Mutations in a minibinder against an Endozoicomonas kinase

The target was a kinase from Endozoicomonas.

Target sequence: MPLPIDEKWLYEPTELTQSSTPFLVIMMGLSGSGKSTASGMIAHEFQAAWVCADVVRKRLYGLRPEQSSKAAGLNIYSPAAHKKTFTQMGSLAHTLLESGYSVILDSAALRAIDRRQFIDIAKKLKTTCAIVYCKAQESTINKRLCNRLKKPGAASEATVDIMKQQLDWLEEPCSIDAPLLISLNTDHLFWQDELKRQLEHHGI

Starting binder sequence: MRRFPRGPGISFRAYSALVYLDIFVDKGDKGLEDLAADLIASFTPEELEQFEFYARVLPRKAVRRLLRKARRIASR

Backbone model:
Amino acid sequence: MPLPIDEKWLYEPTELTQSSTPFLVIMMGLSGSGKSTASGMIAHEFQAAWVCADVVRKRLYGLRPEQSSKAAGLNIYSPAAHKKTFTQMGSLAHTLLESGYSVILDSAALRAIDRRQFIDIAKKLKTTCAIVYCKAQESTINKRLCNRLKKPGAASEATVDIMKQQLDWLEEPCSIDAPLLISLNTDHLFWQDELKRQLEHHGI
Amino acid sequence: MRRFPRGPGISFRAYSALVYLDIFVDKGDKGLEDLAADLIASFTPEELEQFEFYARVLPRKAVRRLLRKARRIASR
């Protein structure tokens, strides 16, 4: 059976206009805190485009997601690289939201300034916005990061040492200045059910 | 109406690649084509099958160009 040949139905106003209101979810948390699992669940359950900082960062420097930046002789984790990565993520989020797609920004977003730039995009577009802050005990994070590094092909290059440096950067979100804030302890057995429940309760 | 159906078995990575390509076709943002190619280059066979099934509603030339780019990335 051939595919539909009249492509204009993809671009008719009714097809370009989504039936649901777009939303922006800003992930937050240390490496190994469960952000990627939460991102995947939200993207699947609520149908949102996934934008991953690790993938964007490597693309900006011409690397495949699984390619080692150290083996390539590149420093893609400098402050300048961080700023470039987060600027690009914001630009992507703006384009996707403006086109009617919901978006998940899968990054650590540990500093308030990083979260603020994403929040400002949602405010400008009048888009529903939530921060999903993933937490876990350090021992759990250590186990997750060690296991992740044993798996080939991962885009994340985070180590336990990098996670400990991230603790120095962590700025707790303030509810007064934040959109909807959902805090999760991913050590708990039913944290994914809790995340779904909170998102639905707040109209996502 | 959603442009791409939510259905059993479609992965969020396949969905994201479809969204990136859809916007690239509309707006010409090469960064989105590159990100889609990066995702596709790392797809499992199941993710690729899902992508190709739903990509039937997008222009065939754009899909073929993207898949060629992804194959070149995967082979490096």

All structures and binding outcomes below were computed, and none was measured.

1. R56E reversed a charge in the binder's third helix, where Arg56 had no consistent contact with the target. Computed binding went down, and the starting design remained the incumbent. Glu56 found no steady partner either, but the binder sat differently on the target. Local contacts did not explain the loss.

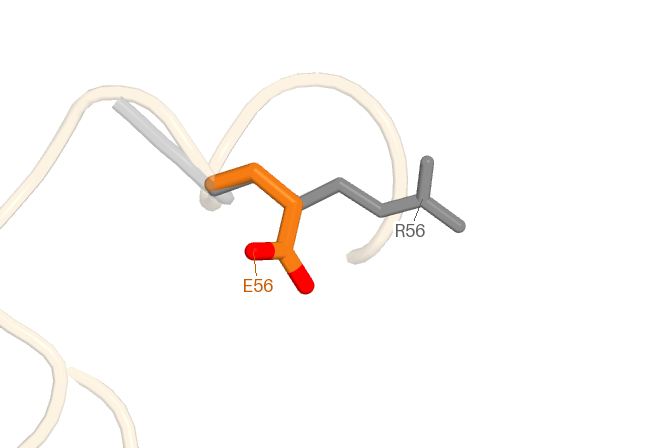
R56E, with the old binder laid onto the new pose, the old side chain gray and the new one orange; target residues, blue in close-ups, were too distant to draw. In every panel, a dashed line is a polar contact in that particular model; the text counts only contacts that most of the models share.

2. Y20F removed a hydroxyl from the binder's first helix, where Tyr20 hydrogen-bonded to the backbone of target Trp50 and touched target Leu96. The predicted gain was large, and this design became the incumbent. Phe20 lay against target Val51 and Leu96, and neighboring contacts shifted, with binder Lys27 gaining a hydrogen bond to target Ser99. This greasy patch probably suited a plain ring, the old hydrogen bond having failed to repay the cost of burying a hydroxyl.

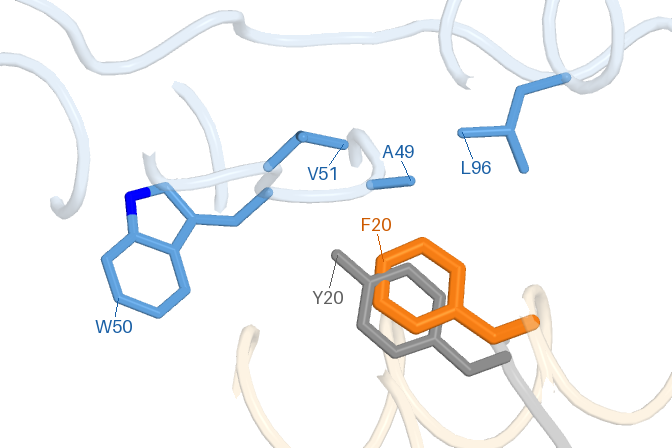
Y20F with target Ala49, Trp50, Val51 and Leu96.

3. G7I added a branched side chain to the binder's N-terminal loop, where Gly7 only grazed target Gln47. Computed binding went up sharply, and the mutation was kept. The backbone of Ile7 hydrogen-bonded to target Gln47, and binder Tyr54 reached target Leu3. Isoleucine allows fewer conformations than glycine, so it may have held the loop in a shape suited to that bond.

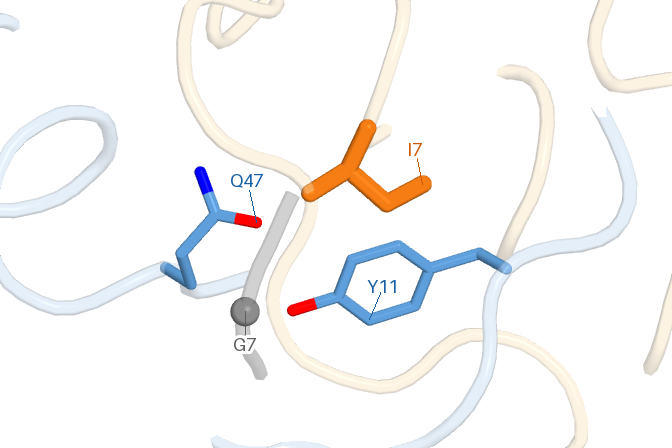
G7I with target Tyr11 and Gln47.

4. D29S removed a charge between the binder's first two helices, where Asp29 brushed target Thr95. Predicted binding was essentially unchanged, and the incumbent stayed. Ser29 made no lasting contact, although binder Val19 now touched target Ala49. The aspartate had apparently contributed little.

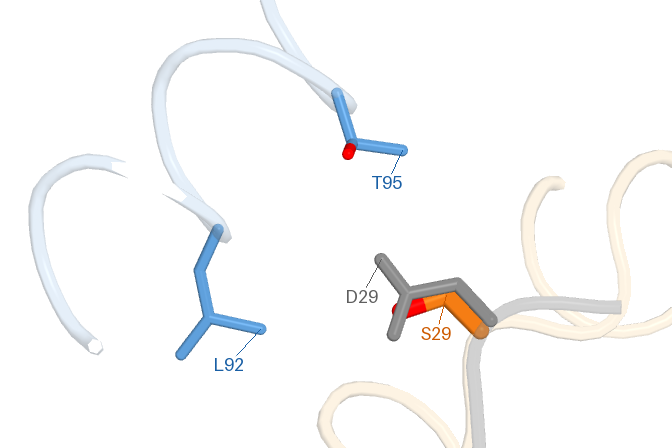
D29S with target Leu92 and Thr95.

5. R6A+R76H altered loops at both ends of the binder. Arg6 hydrogen-bonded to the backbone of target Glu45 and touched target Gln47, while Arg76 met target Arg64 through packing and a backbone hydrogen bond. The design matched the incumbent in silico and was set aside. Ala6 lost the hydrogen bond but still touched target Gln47, and His76 preserved both interactions. Neither arginine seemed essential, although new packing elsewhere, including binder Phe53 against target Pro2, could have masked a cost.

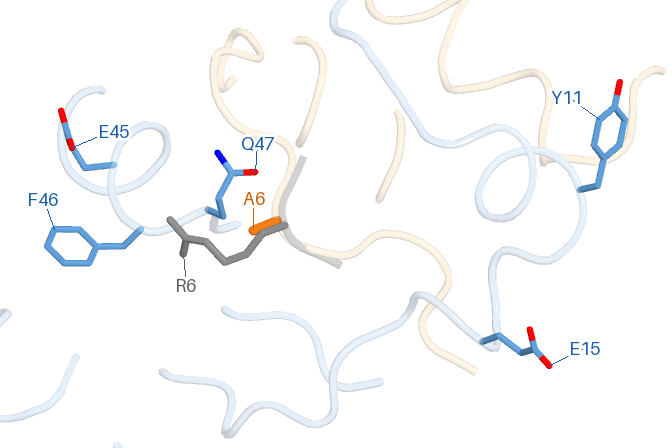
R6A with target Tyr11, Glu15, Glu45, Phe46 and Gln47.

6. P8M replaced a proline in the binder's N-terminal loop that had no regular partner on the target. Computed binding held level, so the proline stayed. Met8 also made no stable contact, which suggested that its longer side chain found nothing useful to cover.

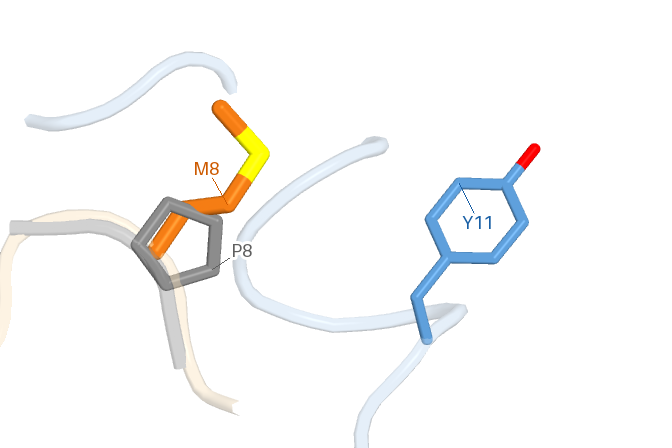
P8M with target Tyr11.

7. S16I+D38Q changed the binder's first and second helices. Ser16 hydrogen-bonded to the backbone of target Trp50, while Asp38 touched target Val55 and formed a salt bridge with target Arg59. The design was a far poorer predicted binder and was dropped. It could not be placed reliably on the target, so its contacts were unknown. Isoleucine lacks the hydroxyl and glutamine lacks the charge, and either change, or both, could have been responsible.

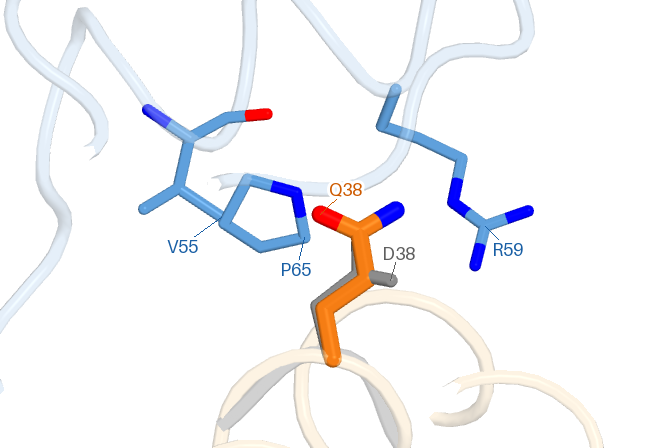
D38Q laid onto the earlier design's pose, with target Val55, Arg59 and Pro65.

8. I7E put an acid in place of binder Ile7, whose backbone hydrogen-bonded to target Gln47. The design underperformed in silico, and isoleucine was retained. Glu7 only skimmed target Gln47, and binder Tyr54 lost touch with target Leu3, much as with glycine. Having a side chain was evidently not enough, and the loop may have depended on isoleucine's branching or nonpolar character.

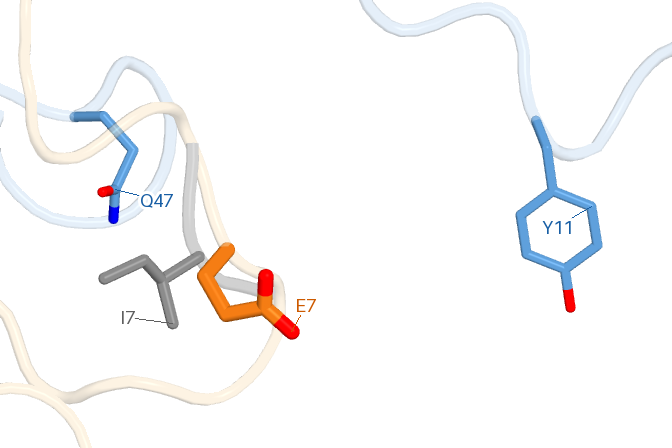
I7E with target Tyr11 and Gln47.

9. D34E lengthened an acidic side chain in the binder's second helix, where Asp34 rested against target Arg59. There was no clear predicted gain or loss, and the incumbent stood. Glu34 touched the same arginine, so the position appeared to accept an acid of either length.

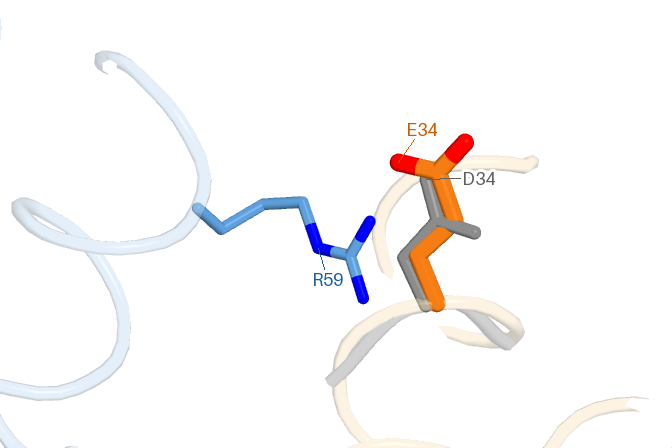
D34E with target Arg59.

10. P5K+I23V changed the binder's N-terminal loop and first helix. Pro5 lightly touched target Glu15 and Gln47, while Ile23 lay against target Leu96, Ser99 and Tyr101. The design outperformed the incumbent in silico, and both mutations were carried forward. Lys5 ran along target Lys8 through Tyr11, paired its backbone with that of target Trp9 and formed a salt bridge with target Glu15. Val23 kept the same partners, and binder Arg2 gained contact with target Tyr11. Replacing proline frees a backbone NH, which plausibly helped the loop pair with the target, but neither mutation was tested alone.

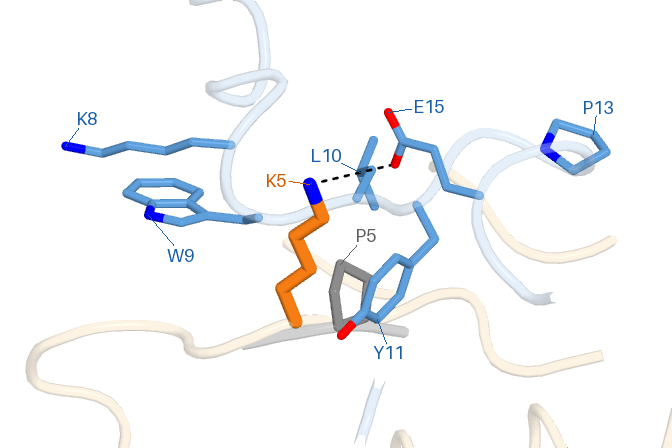
P5K with target Lys8, Trp9, Leu10, Tyr11, Pro13 and Glu15.

11. S75R added a positive charge to the binder's fourth helix, where Ser75 had no persistent target contact. Computed binding stayed about the same, and the mutation was not kept. Arg75 likewise found no partner, presumably because the position lay outside the interface.

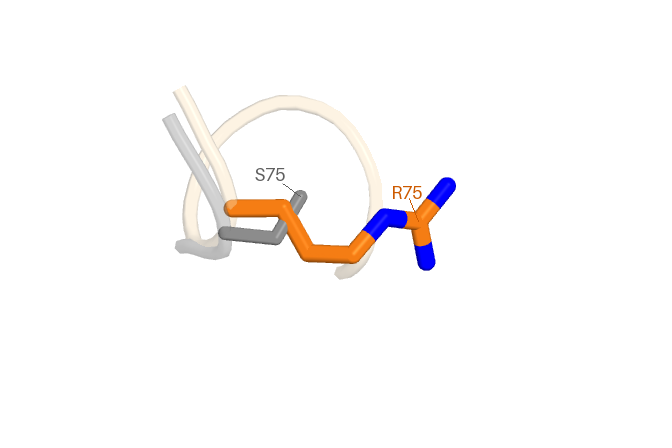
S75R, with no target residue near enough to draw.

12. K5R exchanged one base for another at binder Lys5, which lay along target Lys8 through Tyr11 and paired with target Glu15. The design was a comparable predicted binder, so lysine remained. Arg5 no longer touched target Lys8 but kept the salt bridge and the backbone bond to target Trp9. The two bases appeared interchangeable here.

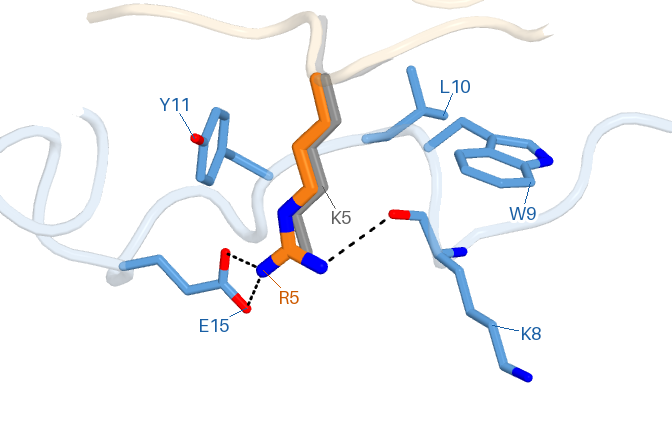
K5R with target Lys8, Trp9, Leu10, Tyr11 and Glu15.

13. F20Q+D38S placed neutral polar residues in the binder's first two helices. Phe20 covered target Val51 and Leu96, while Asp38 touched target Val55 and held the salt bridge to target Arg59. Computed binding went down steeply, and the incumbent was retained. No dependable bound arrangement emerged. Putting an amide on a hydrophobic patch and removing a charge pair were both plausible causes, and their effects could not be separated.

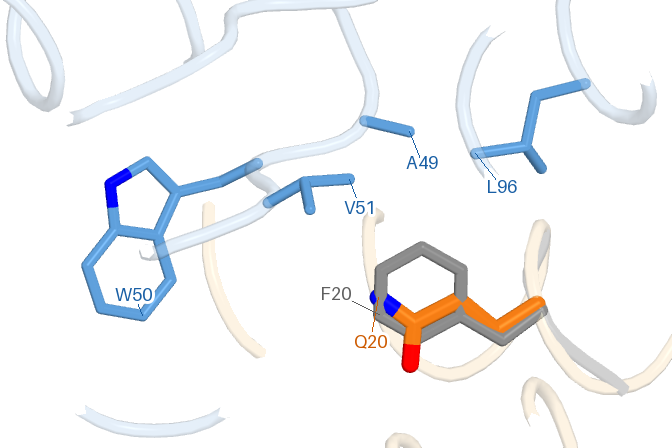
F20Q laid onto the earlier design's pose, with target Ala49, Trp50, Val51 and Leu96.

14. Y15L removed a ring from the binder's first helix, where Tyr15 leaned on target Gln47 and Ala48. The design performed like the incumbent in silico and was not adopted. Leu15 touched only target Gln47, suggesting that the ring's extra reach counted for little.

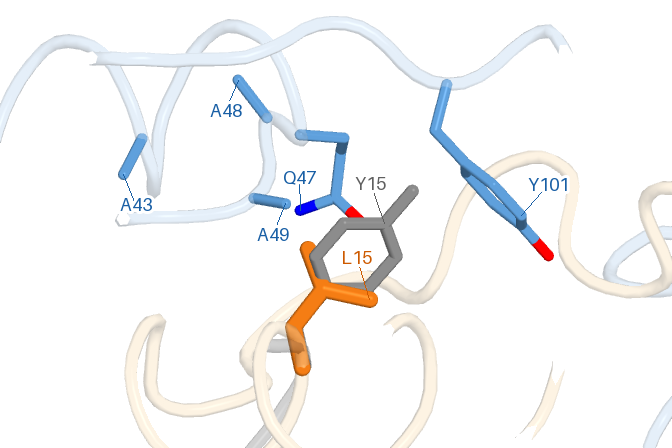
Y15L with target Ala43, Gln47, Ala48, Ala49 and Tyr101.

15. R6H+S16F replaced two binder residues that hydrogen-bonded to the target's backbone, Arg6 at target Glu45 and Ser16 at target Trp50. The result was a predicted loss, and neither mutation was kept. Both bonds disappeared. His6 still touched target Gln47, and Phe16 spread over target Ala43, Ala48, Ala49 and Trp50. Despite some gains elsewhere, binder Phe12 lost target Gly40 and Ala43, and binder Ile10 lost its backbone bond to target His44. Since design 5 had tolerated losing Arg6, crowding by Phe16 was a plausible cause, though it was not isolated.

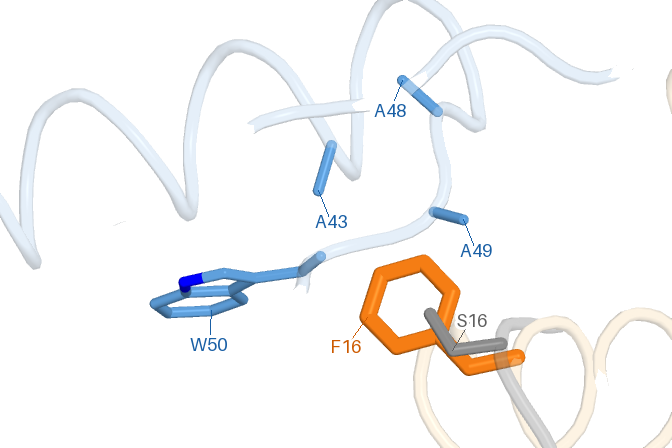
S16F with target Ala43, Ala48, Ala49 and Trp50.

16. D29F+L35I changed binder Asp29, a loop residue grazing target Leu92 and Thr95, and binder Leu35, a second-helix residue against target Val51 and Val55. Computed binding showed little change, and the incumbent stayed. Phe29 settled on target Ser91, Leu92 and Thr95, while Ile35 left the valines for target Leu92. The effects may have offset each other, or both may have been small.

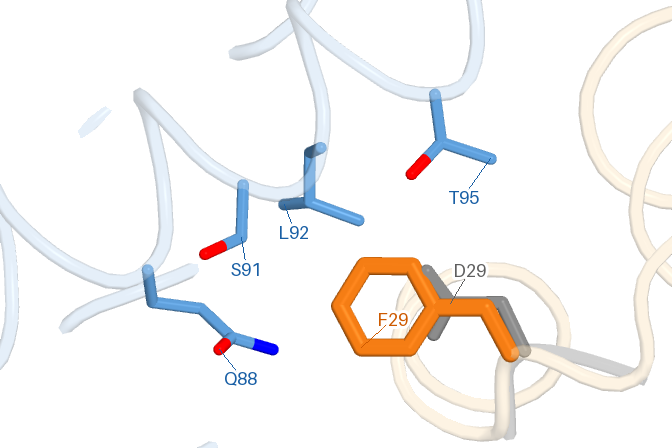
D29F with target Gln88, Ser91, Leu92 and Thr95.

17. F4L+K5S shrank adjacent residues in the binder's N-terminal loop. Phe4 touched target Leu10 and bonded through its backbone to target Tyr101, while Lys5 held target Glu15 and the backbone of target Trp9. Predicted binding was about level, and the pair was not adopted. Leu4 kept its backbone bond and touched target Tyr11 and Tyr101. Ser5 lost the salt bridge but hydrogen-bonded to the backbone of target Leu10 through both backbone and side chain. Lysine, arginine and serine had thus all supported backbone pairing, which suggested that it mattered more than charge.

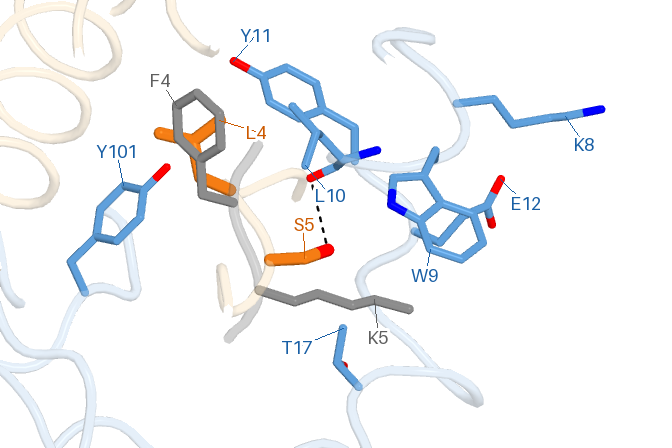
F4L+K5S with target Lys8 through Glu12, Thr17 and Tyr101.

The best design overall was design 10, which carried P5K+G7I+Y20F+I23V and was a far better predicted binder than the start.

Final binder sequence: MRRFKRIPGISFRAYSALVFLDVFVDKGDKGLEDLAADLIASFTPEELEQFEFYARVLPRKAVRRLLRKARRIASR

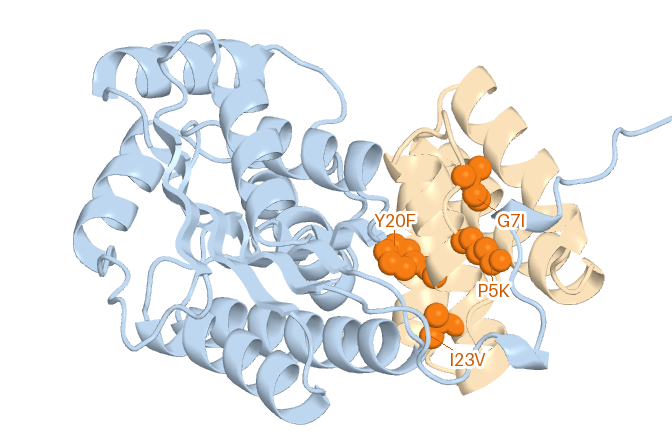
The final complex, with the target pale blue, the binder pale orange and the side chains that differ from the start as orange spheres.

Against this target, the predictions favored a hydrophobic helical face beside a loop that bonded through its backbone. The clearest preferences were for binder Phe20, a nonpolar ring over target Val51 and Leu96, and binder Ile7, a branched residue whose backbone met target Gln47. Binder position 5 appeared to need a residue able to pair with the target's backbone around Trp9 and Leu10, while valine sufficed at position 23, against target Leu96 and Tyr101. Binder Phe12 and Leu39 also contacted target Trp50, but were never varied.

The predictions also favored keeping a small hydrogen-bonding residue at binder position 16, facing target Trp50, and an acid at position 38, facing target Arg59, although that evidence came only from paired mutations. Binder positions 8, 15, 29, 34 and 75 tolerated the substitutions tried. The choices to avoid in the binder were polar groups at position 20, glycine or glutamate at 7, glutamate at 56 and, less certainly, proline at 5, bulk at 16 and loss of the charge at 38.